The target is a DUF6795 domain-containing protein from Gammaproteobacteria.

Target sequence: MDRDRSLGLKRTRAVCLSLALVSEGVFAMGPMYLFSAVDGVVTRRGKPLPGCRVERSFFWHWKDERGSESAVTDAGGRFAFAEIARSSLLGSLLPHEPMVEQTILIHHDGRSCRAWTFDKRNYDKNGELQGRSISLRCDLDAALARDSEVCLCAQSAL

Starting minibinder: GERTKAILFLVARALLELAGREGFERFYREQRAKYESERFRRLAQEYLEAVVDNDEERAKRVYERMTPYEQFDYMKFFDDVVDAVMAAQ

Here is the predicted structure of the unmutated complex.
């Protein structure tokens, strides 16, 4: 009597664990990249511009999650941000439209401009640029001279 | 679709096994309380009752009574329940 009920519970748990293992396999195989790694360089008049505060932020619609972080450009005008990845069981198992709003701002001398603005509609690593890493070269001449809200940034070719 | 309904129920049963009835119901109620829509909260409660009773057909019918917007909200809600249960393990 108790043996049969205990065996039934163990079989139910084994079935649930087997299905969870399949789900965990999908779950474990597929982190969701909300913002791929970024590297960049900030220049002014073609020369490295150290000391800029670069702010990276995102809004992940599926979880209503927002985040931001800052870096300061080094002596070579360089900055970098690590990739941001998350996991979600139902987000992985069920169809939903991926949507992460991404922004990078460069702050200098009391002013700021947008270096990156993108609606990421996939969770792929480097899926913003179809597999290419995000590598930005931003010159602040125009933004500083004309008080533009947009930085002149080129994605590094090749 | 039929796959969505099957996955939701299967995951709900797995969470019930993992956390036990009282634990699962507590996490479920905590997430449910974040929603202001009385209709949504009632549908979520009915779904929970079907899960506890192991009644997949009743759970499917509850889900089918949700509007497409409510179904999307339910999936997000339930993923938060998953997160809460898993974090407690």
């Amino acid at each position: 009597m108790d043996r049969d009920r205990s065996l039934g519970l163990k079989r139910t748990r084994a079935v649930c664990l087997s299905l969870a293992l399949v789900s965990e396999g999908v779950f474990a195989m597929g982190p969701m990249y909300l913002f791929s790694a970024v590297d960049g360089v900030v220049t002014r008049r073609g020369k490295p511009l150290p000391g800029c505060r670069v702010e990276r932020s995102f809004f992940w619609h599926w979880k209503d999650e927002r985040g931001s972080e800052s870096a300061v450009t080094d002596a070579g005008g360089r900055f970098a941000f690590a990739e941001i990845a998350r996991s979600s069981l139902l987000g992985s198992l069920l169809p939903h439209e991926p949507m992460v709003e991404q922004t990078i701002l460069i702050h200098h001398d009391g002013r700021s401009c947008r270096a990156w603005t993108f609606d990421k509609r996939n969770y792929d690593k480097n899926g913003e640029l179809q597999g290419r890493s995000i590598s930005l070269r931003c010159d602040l001449d125009a933004a500083l001279a004309r008080d533009s809200e947009v930085c002149l940034c080129a994605q590094s070719a090749l | 679709g039929e796959r969505t309904k099957a996955i939701l129920f299967l995951v709900a049963r797995a969470l019930l096994e993992l956390a036990g009835r009282e634990g699962f119901e507590r996490f479920y109620r905590e997430q449910r309380a974040k929603y202001e829509s009385e209709r949504f909260r009632r549908l979520a409660q009915e779904y929970l009752e079907a899960v506890v009773d192991n009644d997949e057909e009743r759970a499917k019918r509850v889900y089918e009574r949700m509007t497409p917007y409510e179904q999307f909200d339910y999936m997000k809600f339930f993923d938060d329940v998953v997160d809460a249960v898993m974090a407690a393990q």

All structures here are modeled, and every effect on binding is a prediction drawn from them, not a measurement.

We begin with K76E/D79E. In the binder's fifth helix, K76 lies against target W62, hydrogen-bonds to the H61 backbone and forms a salt bridge with D64. D79 contacts target W62 and L90, pairs with K63, and hydrogen-bonds to S88 and the backbone of L89 and L90. Per the model, binding moves sharply downward from the starting design, and no reliable pose emerges. Glutamate at 76 probably repels D64, while at 79 it may be too long for the hydrogen bonds.

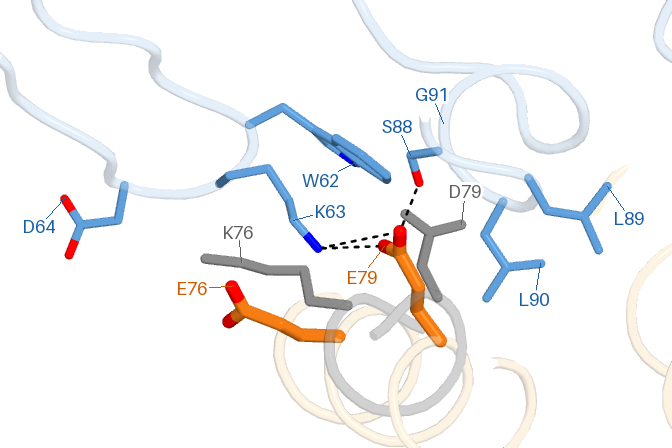
K76E/D79E near target W62, K63, D64 and S88 to G91, with old side chains gray, new ones orange and target residues blue. These views use one predicted model apiece and draw its polar contacts as dashes; the text counts only contacts that most of the models share.

The next candidate, L10I/K76L, changes L10, a first-helix residue with no lasting target contact, along with the lysine that pairs with target D64. The complex is predicted to be far more loosely bound, and its arrangement is uncertain. Leucine can form neither a salt bridge nor a side-chain hydrogen bond, making K76L the likelier cause.

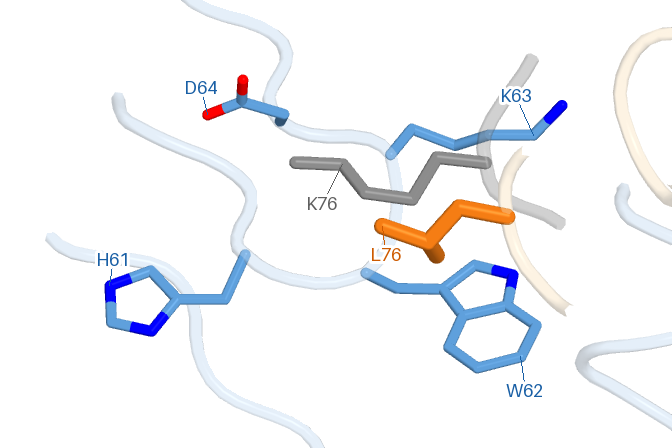
K76L beside target H61, W62, K63 and D64.

In M75V/D79K, the mutations replace a methionine resting on target L94 and the aspartate paired with target K63. Predicted affinity falls far below the best design so far, and the model cannot place the binder reliably. Lysine would face a like charge on K63, and valine may be too short to reach L94.

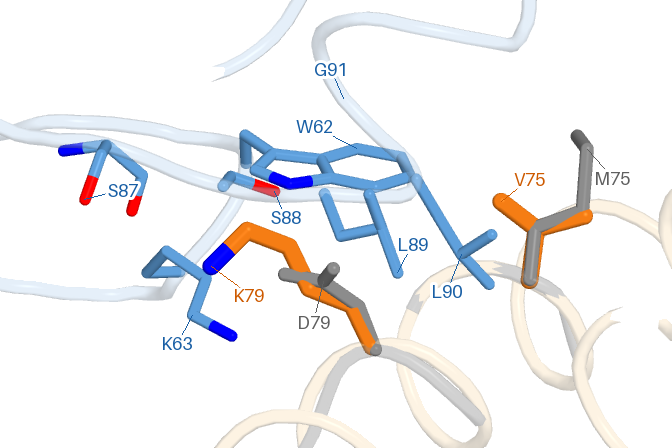
M75V/D79K laid onto the earlier design's pose, near target W62, K63 and S87 to G91.

L8F/D80E alters binder L8, which touches target L94, and D80, which forms a salt bridge with target K63. It is expected to weaken binding greatly and yields no trustworthy pose. Both mutations keep the chemical class but add size, so crowding is one possible explanation.

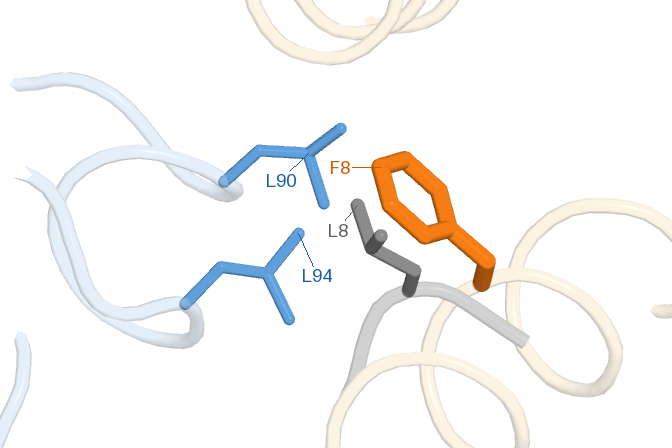
L8F beside target L90 and L94.

Consider V11E/F78H. Binder V11 grazes target L89, L90 and L93, and F78 lies against L90. The variant is predicted to bind much worse, with no well-defined pose. A charged glutamate and a polar histidine are probably poor partners for these leucines, which offer nothing to replace the water that polar groups lose on burial.

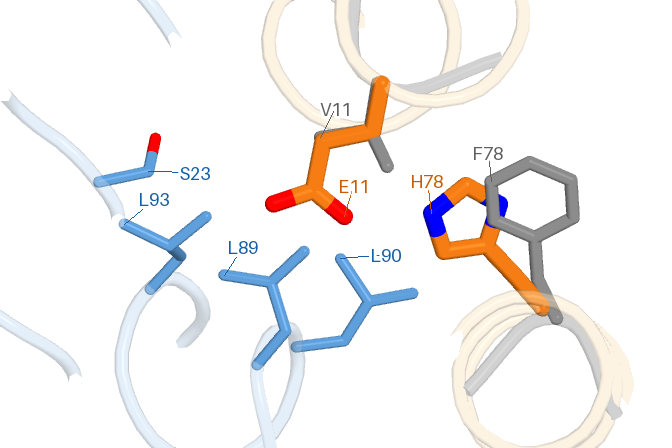
V11E/F78H laid onto the earlier design's pose, with target S23, L89, L90 and L93.

V11W/R13L changes the same valine, along with binder R13, which has no persistent target contact. If we introduce it, the model gives much looser binding. W11 meets target L89 and L90, while L13 stays out of contact. The pose shifts: binder T4 trades target L94 for P95, M75 gains P95 and V82 gains L90, but D79 loses its hydrogen bond to the L89 backbone. The bulky tryptophan may force the shift, so new contacts need not mean a better fit.

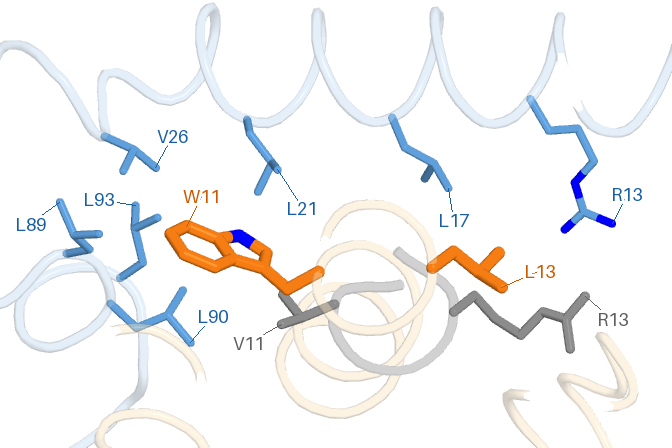
V11W/R13L with target R13, L17, L21, V26, L89, L90 and L93.

A14L/E17R changes first-helix residues that make no consistent contact with the target. Modeled binding moves downward from the best design so far. Neither new side chain engages the target, and binder D79 again loses its bond to the target's L89 backbone. The contacts do not explain how these mutations cause that.

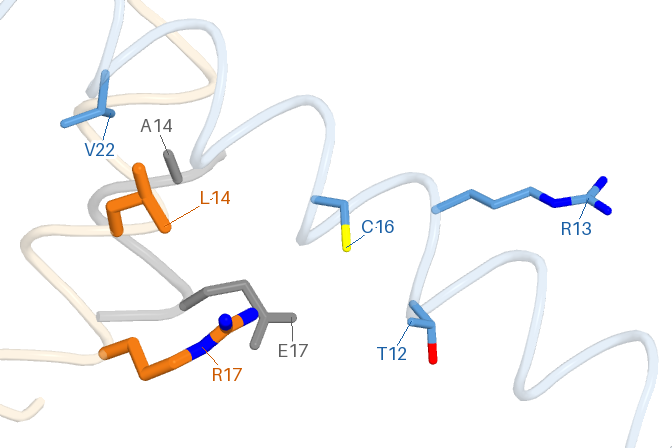
A14L/E17R near target T12, R13, C16 and V22.

In T4V/L10Y, the old T4 touches target L94, while binder L10 is out of contact. The complex seems more loosely bound in the prediction. V4 keeps the L94 contact, Y10 brushes target V15, and binder V82 gains target L90. No contact is lost, so the cause is unclear.

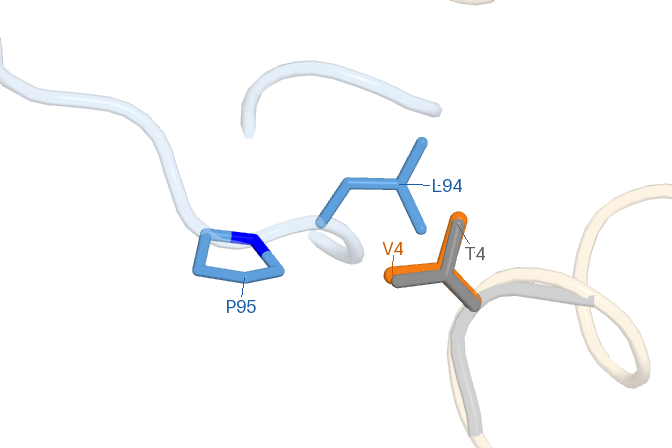
T4V near target L94 and P95, with the old binder laid onto the new pose.

L8H/A14G replaces a leucine resting on target L94 and an alanine with no regular target contact. Computed affinity decreases steeply, and the binder's position becomes uncertain. Histidine is a polar partner for L94, and glycine tends to destabilize helices, so either could be responsible.

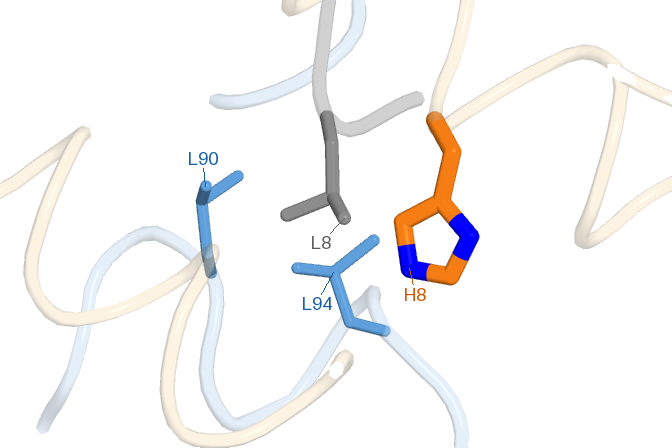
L8H beside target L90 and L94.

Next is I7R/F78I, where binder I7 contacts target L93 and L94, and F78 contacts L90. It is expected to weaken binding. R7 keeps only L93, and I78 meets L94 instead of L90. As the pose shifts, binder T4 moves from target L94 to P95, L10 reaches L21 and V11 settles against L93, while D79 loses its bonds to S88 and the L89 backbone. The new charge at 7 or the branching near the backbone at 78 may unsettle the fit.

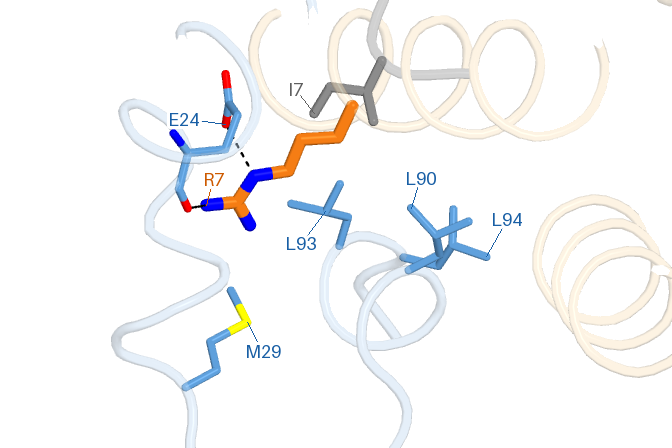
I7R with target E24, M29, L90, L93 and L94.

L8I/A14Q again changes the leucine against target L94 and the alanine that makes no contact. The variant is predicted to bind worse. I8 still touches L94, and Q14 reaches target L17, so the contacts give no clear reason. Every replacement tried at 8 or 14 has lost ground, though always alongside another mutation.

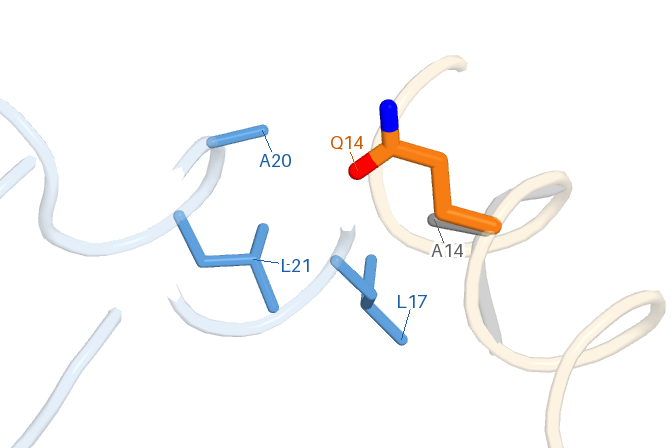
A14Q near target L17, A20 and L21, with the old binder laid onto the new pose.

M75R/F78L changes the fifth-helix residues lying against target L94 and L90, respectively. If we introduce it, we see tighter predicted binding, and this candidate becomes the best design so far. R75 still contacts L94, presumably through the hydrocarbon part of its long side chain, and L78 still contacts L90. Leucine may fit there more neatly than phenylalanine, without histidine's polarity or isoleucine's shape, but the mutations are not tested apart.

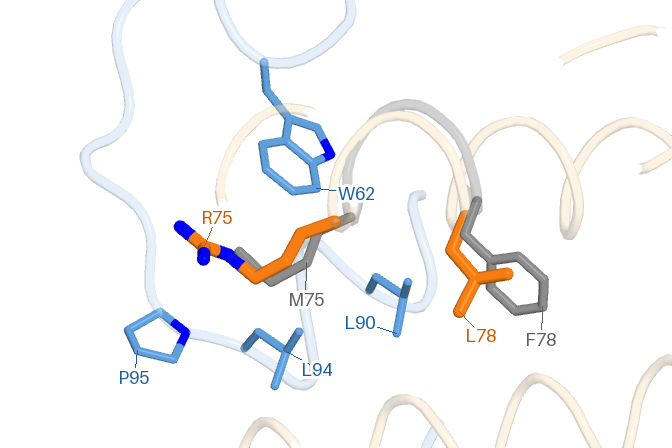
M75R/F78L with target W62, L90, L94 and P95.

On that design, F72L/R75M replaces the phenylalanine lying against target W62 and returns the arginine touching L94 to methionine. Per the model, binding moves upward, so this becomes the best design so far, carrying F72L and F78L. L72 only skims W62, but M75 now contacts both W62 and L94, and binder D79 gains a hydrogen bond to W62. Removing the ring at 72 may let the tryptophan settle against these neighbors. Arginine at 75 evidently is not required for a gain over the start.

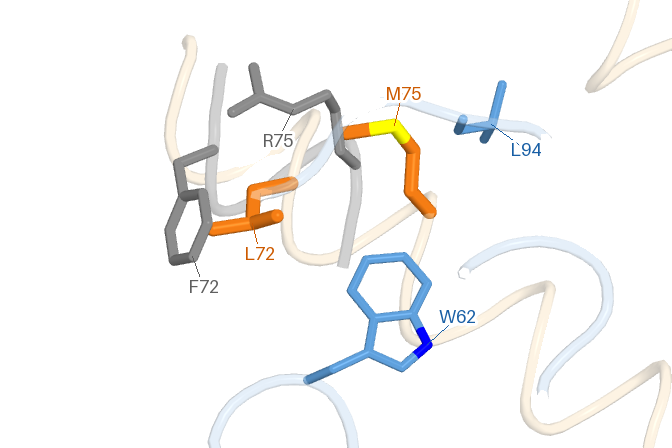
F72L/R75M beside target W62 and L94.

In the current design, binder L10 lightly touches target L17, and D80 pairs with target K63. With L10V/D80N, the modeled complex seems about as tightly bound, and the mutations are not kept. V10 meets target R11 and V15, and N80 hydrogen-bonds to K63. A neutral partner may suffice at 80 because binder D79 and D83 also pair with that lysine.

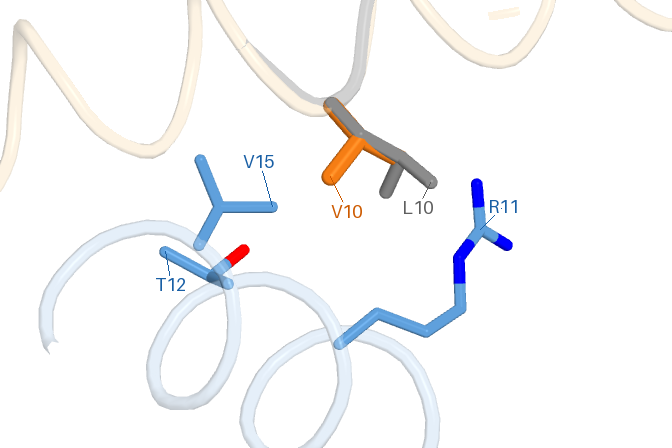
L10V near target R11, T12 and V15, with the old binder laid onto the new pose.

L10V/E17A combines the same change at 10 with replacement of binder E17, which in the current design forms a salt bridge with target R11. Predicted affinity roughly matches the best design so far, which stays in place. V10 grazes target S18, and A17 grazes V15. The salt bridge apparently contributes little, and the changing partners of V10 suggest a loosely defined edge of the interface.

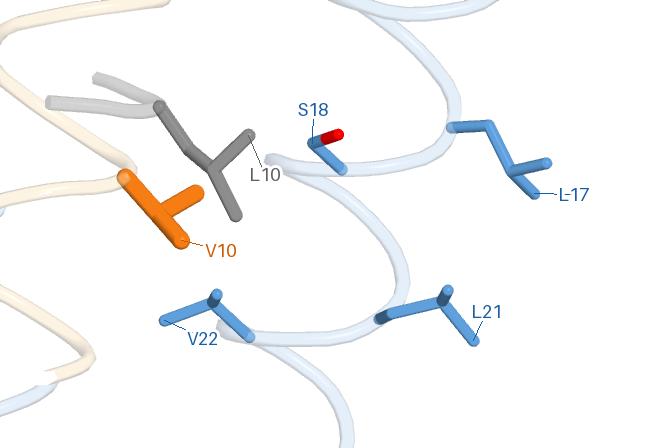
L10V near target L17, S18, L21 and V22.

T67N/K76R changes a binder loop residue with no lasting target contact and the lysine that engages target H61, W62 and D64. It is expected to weaken binding greatly. N67 stays out of contact. R76 touches W62 and hydrogen-bonds to the backbone of H61 and W62, but lacks the D64 salt bridge. Binder D79 gains a contact with S88 while losing its hold on W62, and L8 leaves target L94. Positive charge alone seems insufficient at 76, where arginine's broader tip may disturb the arrangement.

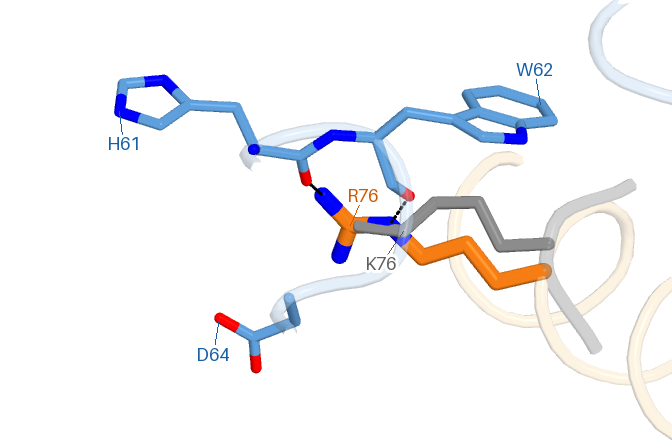
K76R beside target H61, W62 and D64.

I7V/L10F alters the isoleucine against target L93 and L94 and the leucine that brushes target L17. The variant is predicted to bind about as well and is not carried forward. V7 retains both contacts, and F10 rests against L17. A smaller nonpolar residue appears adequate at 7, and the ring at 10 brings no evident net benefit.

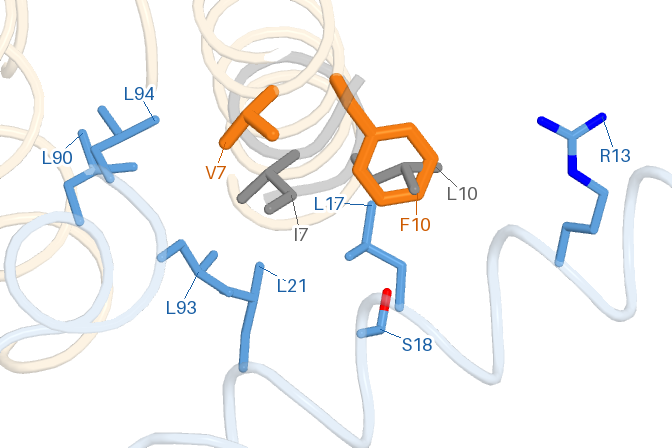
I7V/L10F with target R13, L17, S18, L21, L90, L93 and L94.

The best design overall differs from the start by F72L/F78L. It is predicted to bind far better, with a confidently modeled interface.

Final sequence: GERTKAILFLVARALLELAGREGFERFYREQRAKYESERFRRLAQEYLEAVVDNDEERAKRVYERMTPYEQLDYMKFLDDVVDAVMAAQ

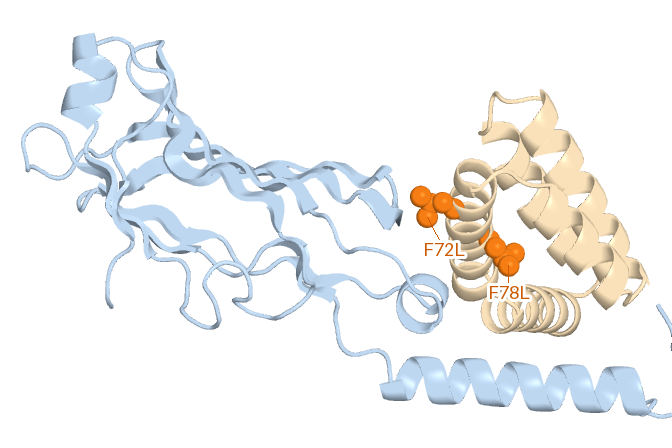
The final complex, with the target pale blue, the binder pale orange and the F72L and F78L side chains as orange spheres.

The predictions favor a binder that covers the target's L89, L90, L93 and L94 with moderately sized, mostly nonpolar side chains. Binder T4, I7, L8 and V11 do this from the first helix, and M75, L78 and V82 from the fifth. Near target W62, the favored combination is leucine at 72 and methionine at 75, which touches both W62 and L94.

The polar contacts appear to need exact geometry. The predictions favor lysine at binder position 76, engaging target D64 and the H61 backbone, and aspartate at 79, linking W62, K63, S88 and the backbone of L89 and L90. D80 and D83 add pairing with K63, though asparagine seems tolerable at 80. Position 10 accepts valine or phenylalanine, and the salt bridge from E17 looks dispensable.

Since every candidate carries a pair of mutations, individual blame remains an inference. With that caution, the predictions argue against replacing K76 or D79 even with the same charge, changing L8 or A14, putting charge at 7 or 11, adding great bulk at 11, or placing histidine or isoleucine at 78.